# Fitting a nanobody to a clostridial RusA endonuclease

The starting design is a 126-residue nanobody that sits along a β-strand of its target, a RusA family crossover junction endodeoxyribonuclease from Clostridia. Nothing here is measured in a lab: every structure and every effect is a computed prediction.

Target: MAKFKPSEPYKSGVRLITKWCFPRGKHQDGEYRTTKPDTDNLQKMLKDCMTALGFWSDDAFVASEICEKFWAEVSGIYIKVEML

Starting design: QVQLQESGGGLVQAGGSLRLSCAASGGSSIFLTEAWFRQAPGKAREFAAGIATITGKADYEDSVKGRFTISRDNAKNTMYLQMNSLKPEDTAVYYCAASDEYFTGSRRRADFYDYWGKGTQVTVSS

Predicted complex (target, then binder):
């Protein structure tokens, strides 16, 4: 029996929503970070990782990106993937 | 709409093993966070194990640490729970759950997950 092909939901396009939250130090919680690292470098790193992990065959299917950098009391990364 | 489907449940003797699977069907979605919850007779549904698909990082409720292993095949969009050294207290309905969101730190609350399976019974006899 032929194996079931994996779902390819990304073929209609993907919106990738990210919030990169850095430890705030003396900055206000939720203040936009306007220093390095650059948002395009962060997004390239993330998309390369997600491609290597098999979320999509080619990150060209990411047709929409929303990327924000913040200083935050709770540091970390928020990611949401929406199918278009 | 996306539907999650568990498989691999059943009856097993104490000390035995089972492997649960959770696959998505009926729609399009990419899941960034997935988990197994369980509900024993007369008890509330509780977190058992979770995985962040981006990092591969697993999180386990204390009573299953060392015995259960959660894993994920992103290409097949399938999550697994390997359950070893099973005990009668592991008897429960096991539910897979998924979210299209990821956030560092918070993955144990049931209200984080928008997609749920119907559950599969695991019964561990002495």
């Amino acid at each position: 029996m032929a194996k079931f092909k994996p779902s390819e939901p990304y073929k209609s396009g993907v919106r990738l929503i990210t919030k990169w939250c850095f430890p705030r130090g003396k900055h206000q919680d939720g203040e936009y970070r306007t220093t390095k690292p650059d948002t395009d470098n962060l997004q390239k790193m993330l998309k390369d990782c997600m491609t290597a992990l098999g979320f999509w065959s080619d990150d060209a299917f990411v047709a929409s990106e929303i990327c924000e950098k913040f200083w935050a009391e709770v540091s970390g990364i928020y990611i949401k993937v929406e199918m278009l | 709409q996306v539907q999650l489907q568990e498989s691999g449940g059943g009856l097993v003797q104490a000390g035995g093993s089972l492997r649960l699977s959770c696959a998505a069907s009926g729609g399009s979605s990419i899941f960034l966070t997935e988990a197994w919850f369980r509900q024993a007779p007369g008890k509330a549904r509780e977190f058992a194990a979770g995985i962040a698909t981006i990092t591969g990082k697993a999180d386990y409720e204390d009573s299953v640490k060392g015995r259960f292993t959660i894993s994920r095949d992103n290409a097949k969009n399938t999550m697994y729970l390997q359950m070893n050294s099973l005990k009668p207290e592991d008897t429960a309905v096991y539910y897979c759950a998924a979210s299209d969101e990821y956030f560092t730190g918070s993955r144990r609350r049931a209200d984080f997950y928008d997609y749920w399976g119907k559950g599969t019974q695991v019964t561990v006899s002495s």

Numbering runs sequentially along each chain, without an antibody scheme. In the binder's CDR3, Y102 and T104 pair backbone to backbone with target I79 and I77, while F103 rests on I77 and Y78, and D100 and E101 on K80. From CDR1 and CDR2, I30, L32 and I54 cover a hydrophobic patch formed by target F55, I79, V81 and M83.

Each step alters the parent sequence, the best design so far. Substitutions always belong to the binder and carry forward only when the variant beats its parent.

## Step 1

Problem: G27 has no steady contact, D100 touches target K80, and T104 hydrogen-bonds to I77. Do G27D, D100Y and T104H impair binding?

Solution: Yes, predicted binding is severely impaired, and no reliable pose emerges. Bulky rings may disturb the strand pairing, but the three substitutions cannot be separated.

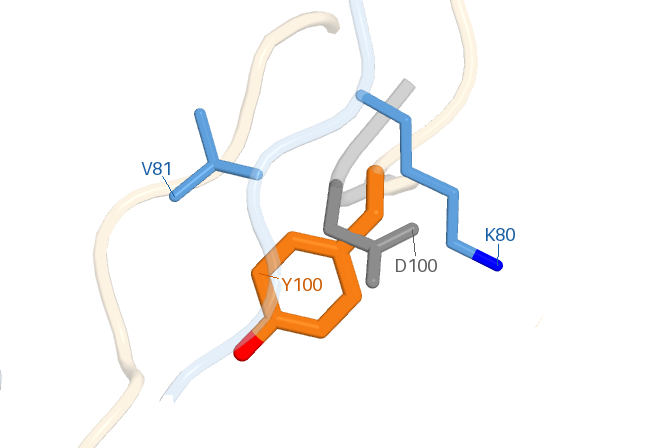
D100Y near target K80 and V81, overlaid on the parent's pose, with the old side chain gray, the new one orange and target residues blue. Throughout, dashed lines are the polar contacts of just the one model drawn; the text counts only contacts that most of the models share.

## Step 2

Problem: T104 makes two hydrogen bonds to the backbone of target I77. Could T104S boost affinity?

Solution: No, it is predicted to reduce binding. Both bonds survive, while the pose shifts and binder N74 reaches target A2. Threonine's branched side chain favors extended backbones, so it may hold the pairing more steadily than serine.

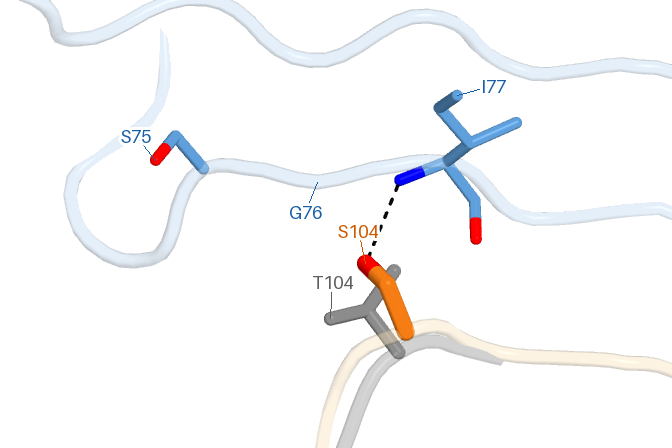
T104S beside target S75, G76 and I77.

## Step 3

Problem: F31 lacks a steady contact, I54 lies against target F55, and E101 against K80. Judge the F31Y, I54V, E101D variant: does binding drop?

Solution: Yes, predicted binding drops sharply, leaving the placement uncertain. The substitutions look conservative, but two shorten contacting side chains, which may leave them out of reach.

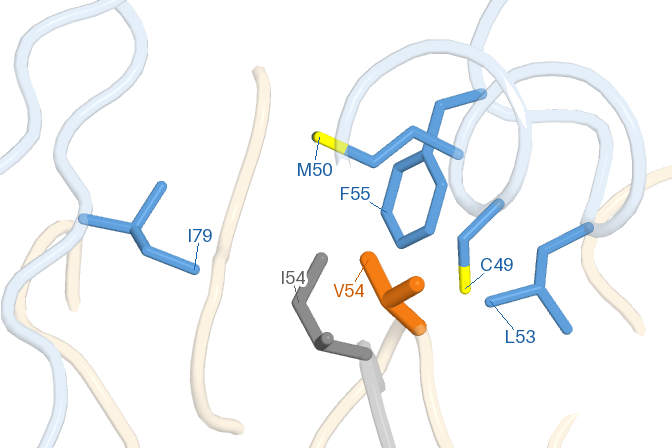
I54V overlaid on the parent's pose, near target M50, L53, F55 and I79.

## Step 4

Problem: I54 meets target F55, E101 meets K80, and F103 covers I77 and Y78. Do I54W, E101F and F103D impair binding?

Solution: Yes, heavily: the prediction finds no convincing complex. Crowding at 54, a lost acid at 101 and a charge against hydrophobic surface at 103 could each contribute.

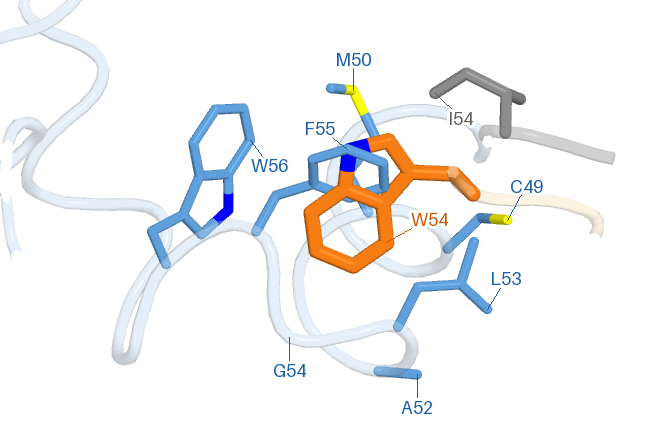
I54W overlaid on the parent's pose, near target M50, L53, F55 and W56.

## Step 5

Problem: L32 nestles against target F55 and I79. Could L32Y boost affinity?

Solution: No, predicted binding stays about level, and the parent sequence stands. In a shifted pose, Y32 hydrogen-bonds to the backbone of target V81, binder E101 forms a salt bridge with K19, and binder R109 bonds to Y78. These polar gains may merely offset leucine's lost packing.

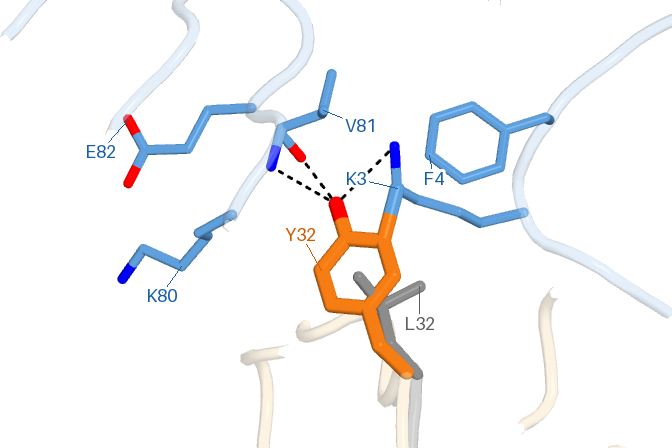
L32Y near target K80, V81 and E82, with the old binder laid onto the new pose.

## Step 6

Problem: I30 touches target V81 and M83, E101 touches K80, and F103 touches I77 and Y78. Judge the I30M, E101D, F103W variant: does binding drop?

Solution: Yes, predicted binding falls steeply, with no dependable pose. E101D recurs from step 3, making it a suspect without proving it responsible.

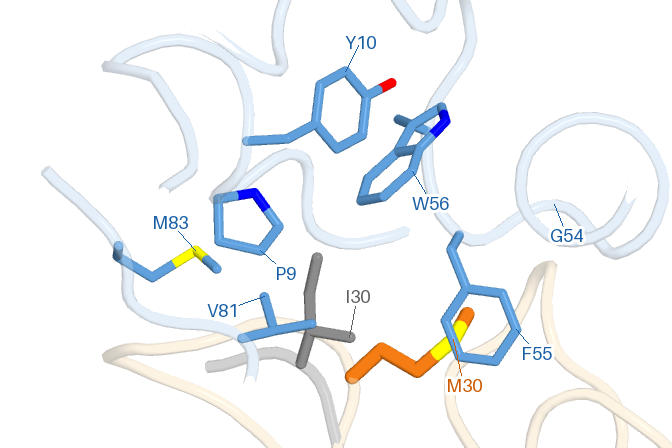
I30M overlaid on the parent's pose, near target F55, V81 and M83.

## Step 7

Problem: D100 lies against target K80. Does D100F impair binding?

Solution: Yes, this substitution alone greatly impairs predicted binding and leaves the pose unresolved. A small acid plausibly suits the neighboring lysine better than a hydrophobic ring, which also fits D100Y in step 1.

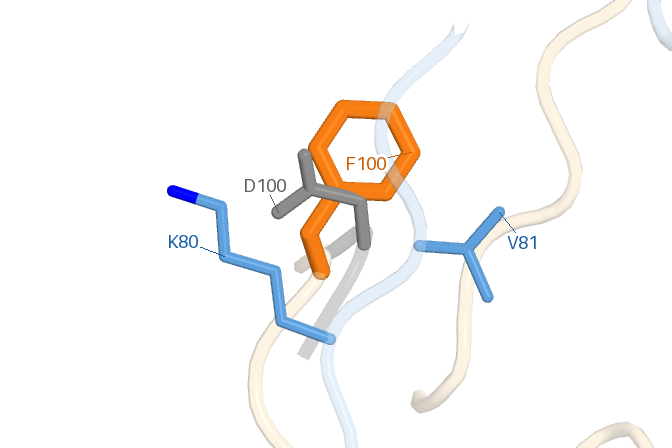
D100F overlaid on the parent's pose, beside target K80 and V81.

## Step 8

Problem: Y102 rests on target I79 and pairs with its backbone. Could Y102F boost affinity?

Solution: No, it is expected to weaken binding. F102 keeps both interactions, so the contacts do not explain why losing the hydroxyl matters.

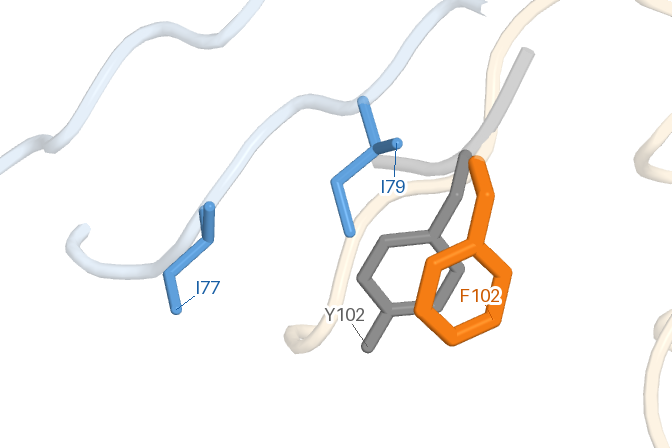
Y102F beside target I77 and I79.

## Step 9

Problem: S28 grazes target M83, Y102 pairs with I79, and F103 covers I77 and Y78. Judge the S28A, Y102R, F103Y variant: does binding drop?

Solution: Yes, predicted binding plunges, and no trustworthy arrangement remains. Arginine may be a poor partner for hydrophobic I79, though its effect is not isolated.

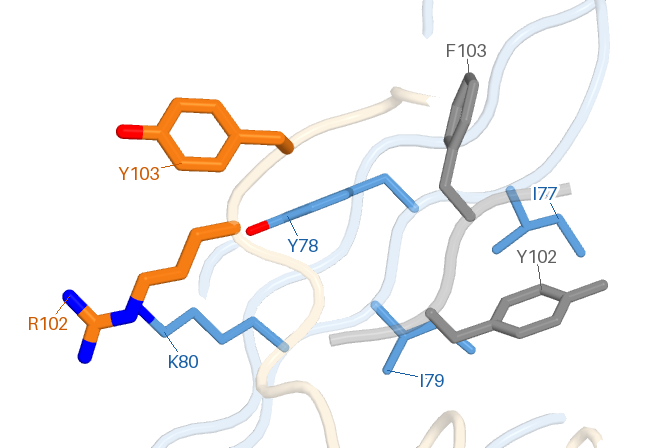
F103Y and Y102R overlaid on the parent's pose, along target I77 to K80.

## Step 10

Problem: S29 has no steady partner, I54 touches target F55, and Y102 touches I79. Do S29M, I54M and Y102F impair binding?

Solution: Yes, the predicted loss is large, and the docking is uncertain. Y102F alone costs less, suggesting that one or both flexible methionines add to the damage.

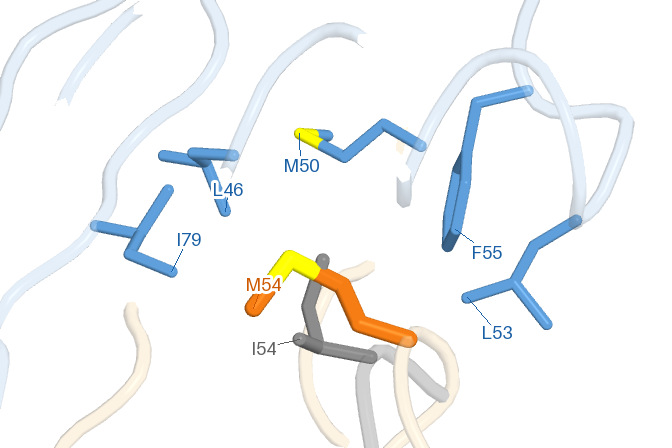
I54M overlaid on the parent's pose, near target M50, L53, F55 and I79.

## Step 11

Problem: S28 brushes target M83, F103 covers I77 and Y78, and T104 bonds to I77. Could S28A, F103E and T104D boost affinity?

Solution: No, they are predicted to reduce binding drastically, with no settled pose. Two adjacent acids would be costly to bury against this largely hydrophobic stretch of strand.

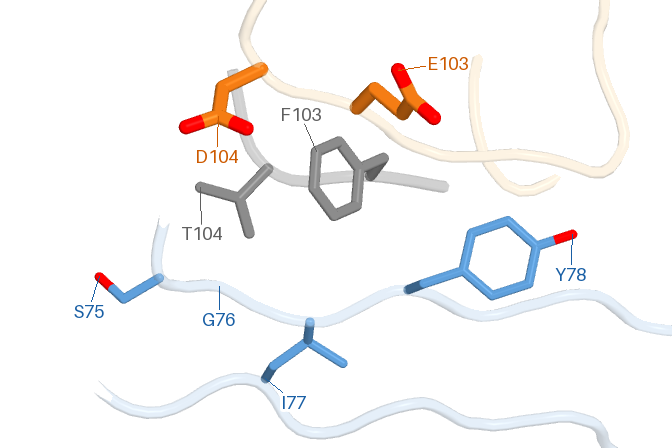
F103E and T104D overlaid on the parent's pose, along target S75 to Y78.

## Step 12

Problem: S28 only skims target M83, while E34 and T53 have no steady contacts. Judge the S28R, E34L, T53L variant: does binding drop?

Solution: No, predicted binding climbs, and this becomes the parent sequence. The pose shifts, with R28 resting on target P9 and hydrogen-bonding to S12 and the backbone of L84. L53 joins the packing on F55, while L34 still has no steady contact. Longer side chains appear to widen the interface, but no single substitution can take the credit.

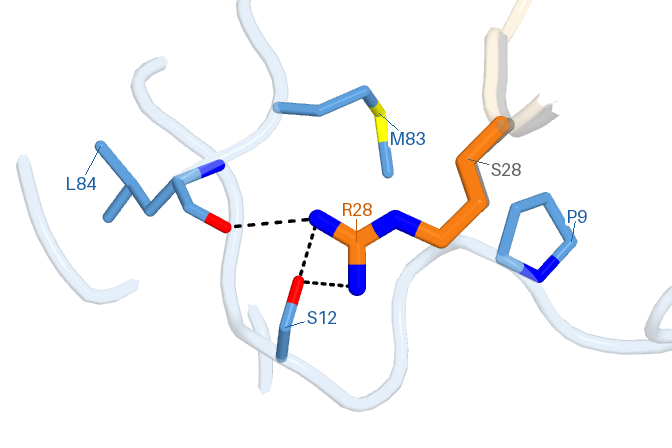
S28R among target P9, S12, M83 and L84.

## Step 13

Problem: In the new parent, F103 lies on target V74 and Y78. Does F103W impair binding?

Solution: No, it improves predicted binding and is carried forward. W103 keeps both contacts and adds G76 and I77. Its broader ring probably fills the space left open by glycine's missing side chain. The loss in step 6 may therefore reflect the accompanying substitutions or the earlier parent.

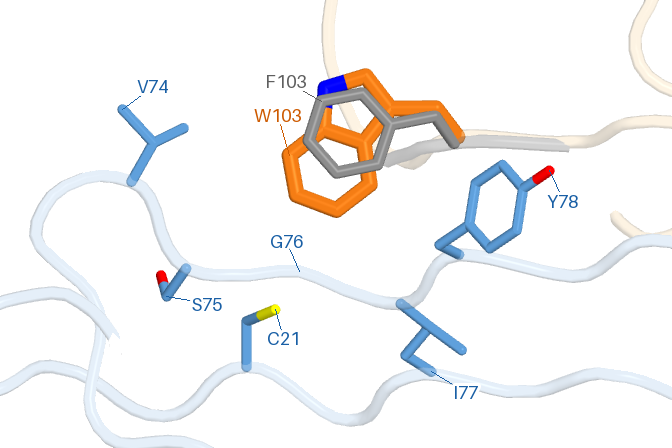
F103W against target V74, G76, I77 and Y78.

## Step 14

Problem: I54 now touches target M50, F55 and I79. Could I54N boost affinity?

Solution: No, it is predicted to reduce binding severely, and the complex loses its defined pose. A polar amide is probably ill suited to three hydrophobic neighbors. Shape may count too, since variants carrying valine, methionine or tryptophan here also fare badly, albeit with other changes.

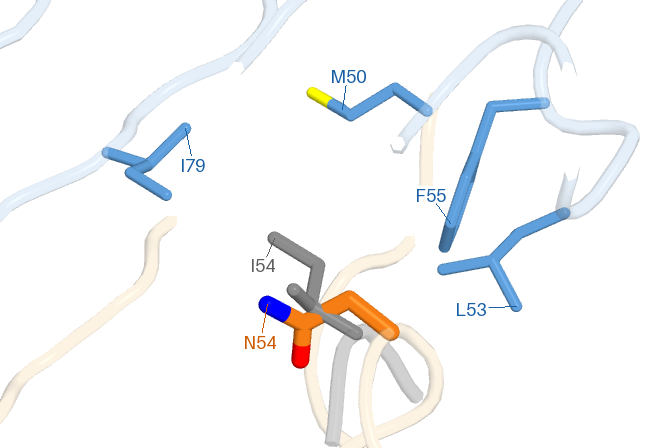
I54N overlaid on the parent's pose, near target M50, L53, F55 and I79.

## Step 15

Problem: R28 now leans on target M83, S29 grazes it, and Y102 pairs with I79. Judge the R28L, S29N, Y102V variant: does binding drop?

Solution: Yes, predicted binding drops far, with no clear placement. Valine can still make backbone bonds, so lost ring packing or the CDR1 changes may be responsible.

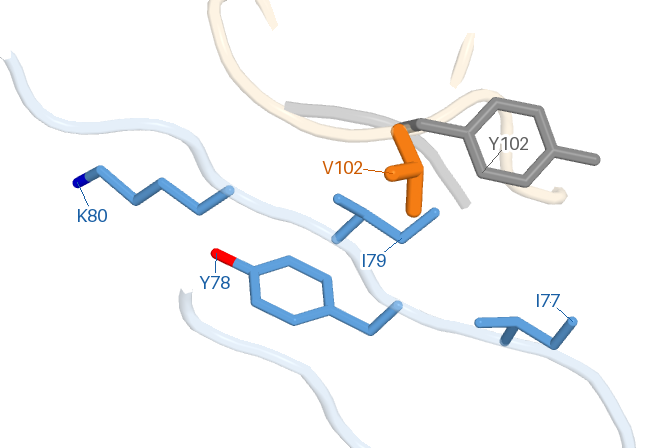
Y102V overlaid on the parent's pose, along target I77 to K80.

## Step 16

Problem: E101 hydrogen-bonds to target Y78 and touches K80, Y102 pairs with I79, and W103 spans V74 and G76 to Y78. Do E101N, Y102R and W103K impair binding?

Solution: Yes, predicted binding suffers greatly, and no credible pose is found. Together they remove two aromatic rings and add positive charge near target K80, both plausible penalties.

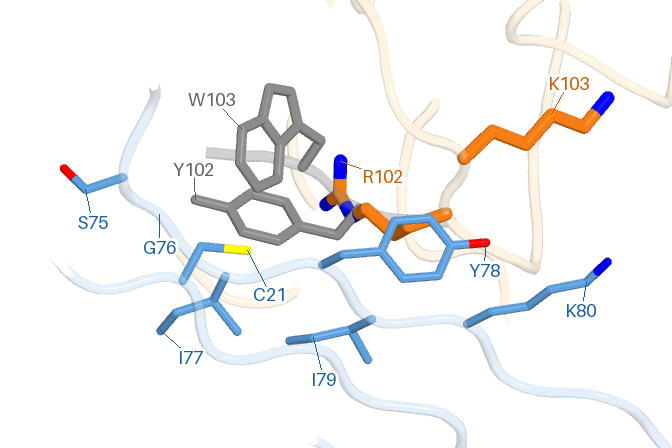
Y102R and W103K overlaid on the parent's pose, along target S75 to K80.

## Step 17

Problem: I54 contacts target M50, F55 and I79. D100 and E101 both touch K80 and bond to the V81 backbone and Y78, respectively. Could I54Y, D100V and E101F boost affinity?

Solution: No, modelled binding falls sharply, and the binder's position becomes doubtful. Both acids beside K80 are gone, and tyrosine may fit poorly at 54.

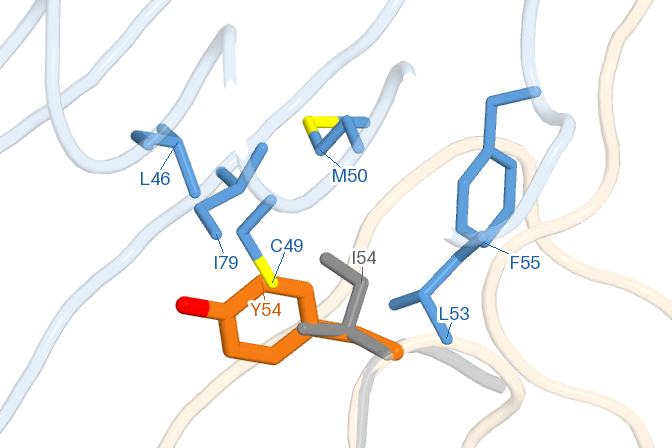
I54Y overlaid on the parent's pose, near target M50, L53, F55 and I79.

## Step 18

Problem: I30 covers target F55, V81 and M83, L32 covers F55, I79 and V81, and E101 meets Y78 and K80. Judge the I30P, L32V, E101D variant: does binding drop?

Solution: Yes, predicted binding drops steeply, without a reliable pose. Proline may distort CDR1, and the shorter valine and aspartate may miss their partners, but their effects are entangled.

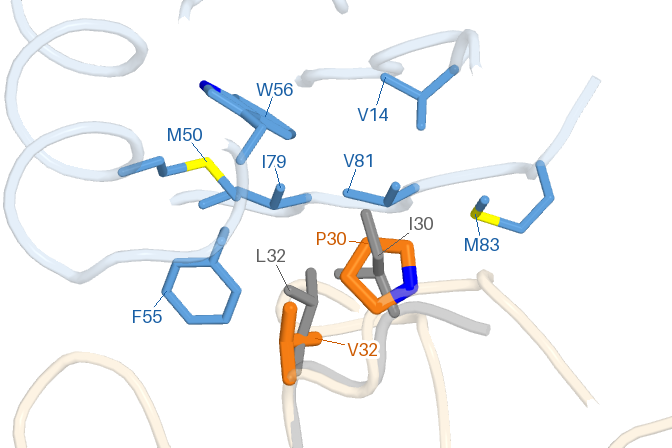
I30P and L32V overlaid on the parent's pose, near target F55, I79, V81 and M83.

## What the target asks of a binder

The best design comes from step 13 and carries S28R, E34L, T53L and F103W. It has a confidently modelled interface and is predicted to bind far better than the starting design.

Final design: QVQLQESGGGLVQAGGSLRLSCAASGGRSIFLTLAWFRQAPGKAREFAAGIALITGKADYEDSVKGRFTISRDNAKNTMYLQMNSLKPEDTAVYYCAASDEYWTGSRRRADFYDYWGKGTQVTVSS

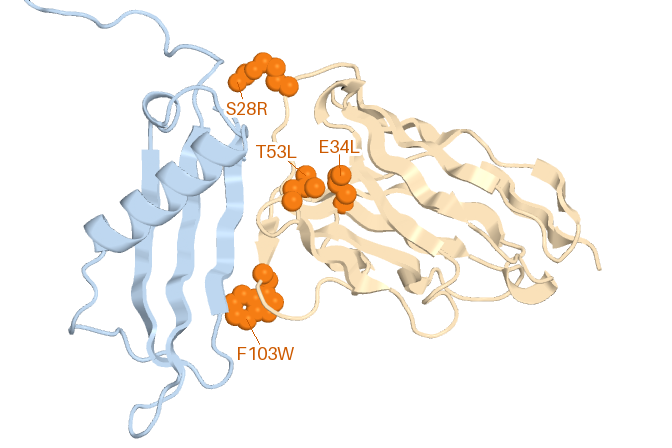
The final complex, with the target pale blue, the binder pale orange and side chains changed from the start shown as orange spheres.

The predictions favor a CDR3 that pairs with the target's strand, with binder positions 100, 102 and 104 bonding to the backbone of V81, I79 and I77. They prefer aspartate at 100 beside K80, tyrosine over phenylalanine at 102, tryptophan's broad ring at 103 and threonine over serine at 104. Glutamate at 101 suits target Y78 and K80, though it is never changed alone.

They also favor aliphatic side chains on the hydrophobic patch around target F55: binder I30, L32, L53 and especially I54, although tyrosine is tolerated at 32 in the starting design. R28 adds contact with target M83, but its benefit is seen only together with L34 and L53.

The clearest changes to avoid are a polar residue at 54 and a hydrophobic ring at 100. Charges at 102 to 104 and a shortened acid at 101 also look unfavorable, though that evidence comes only from combined substitutions.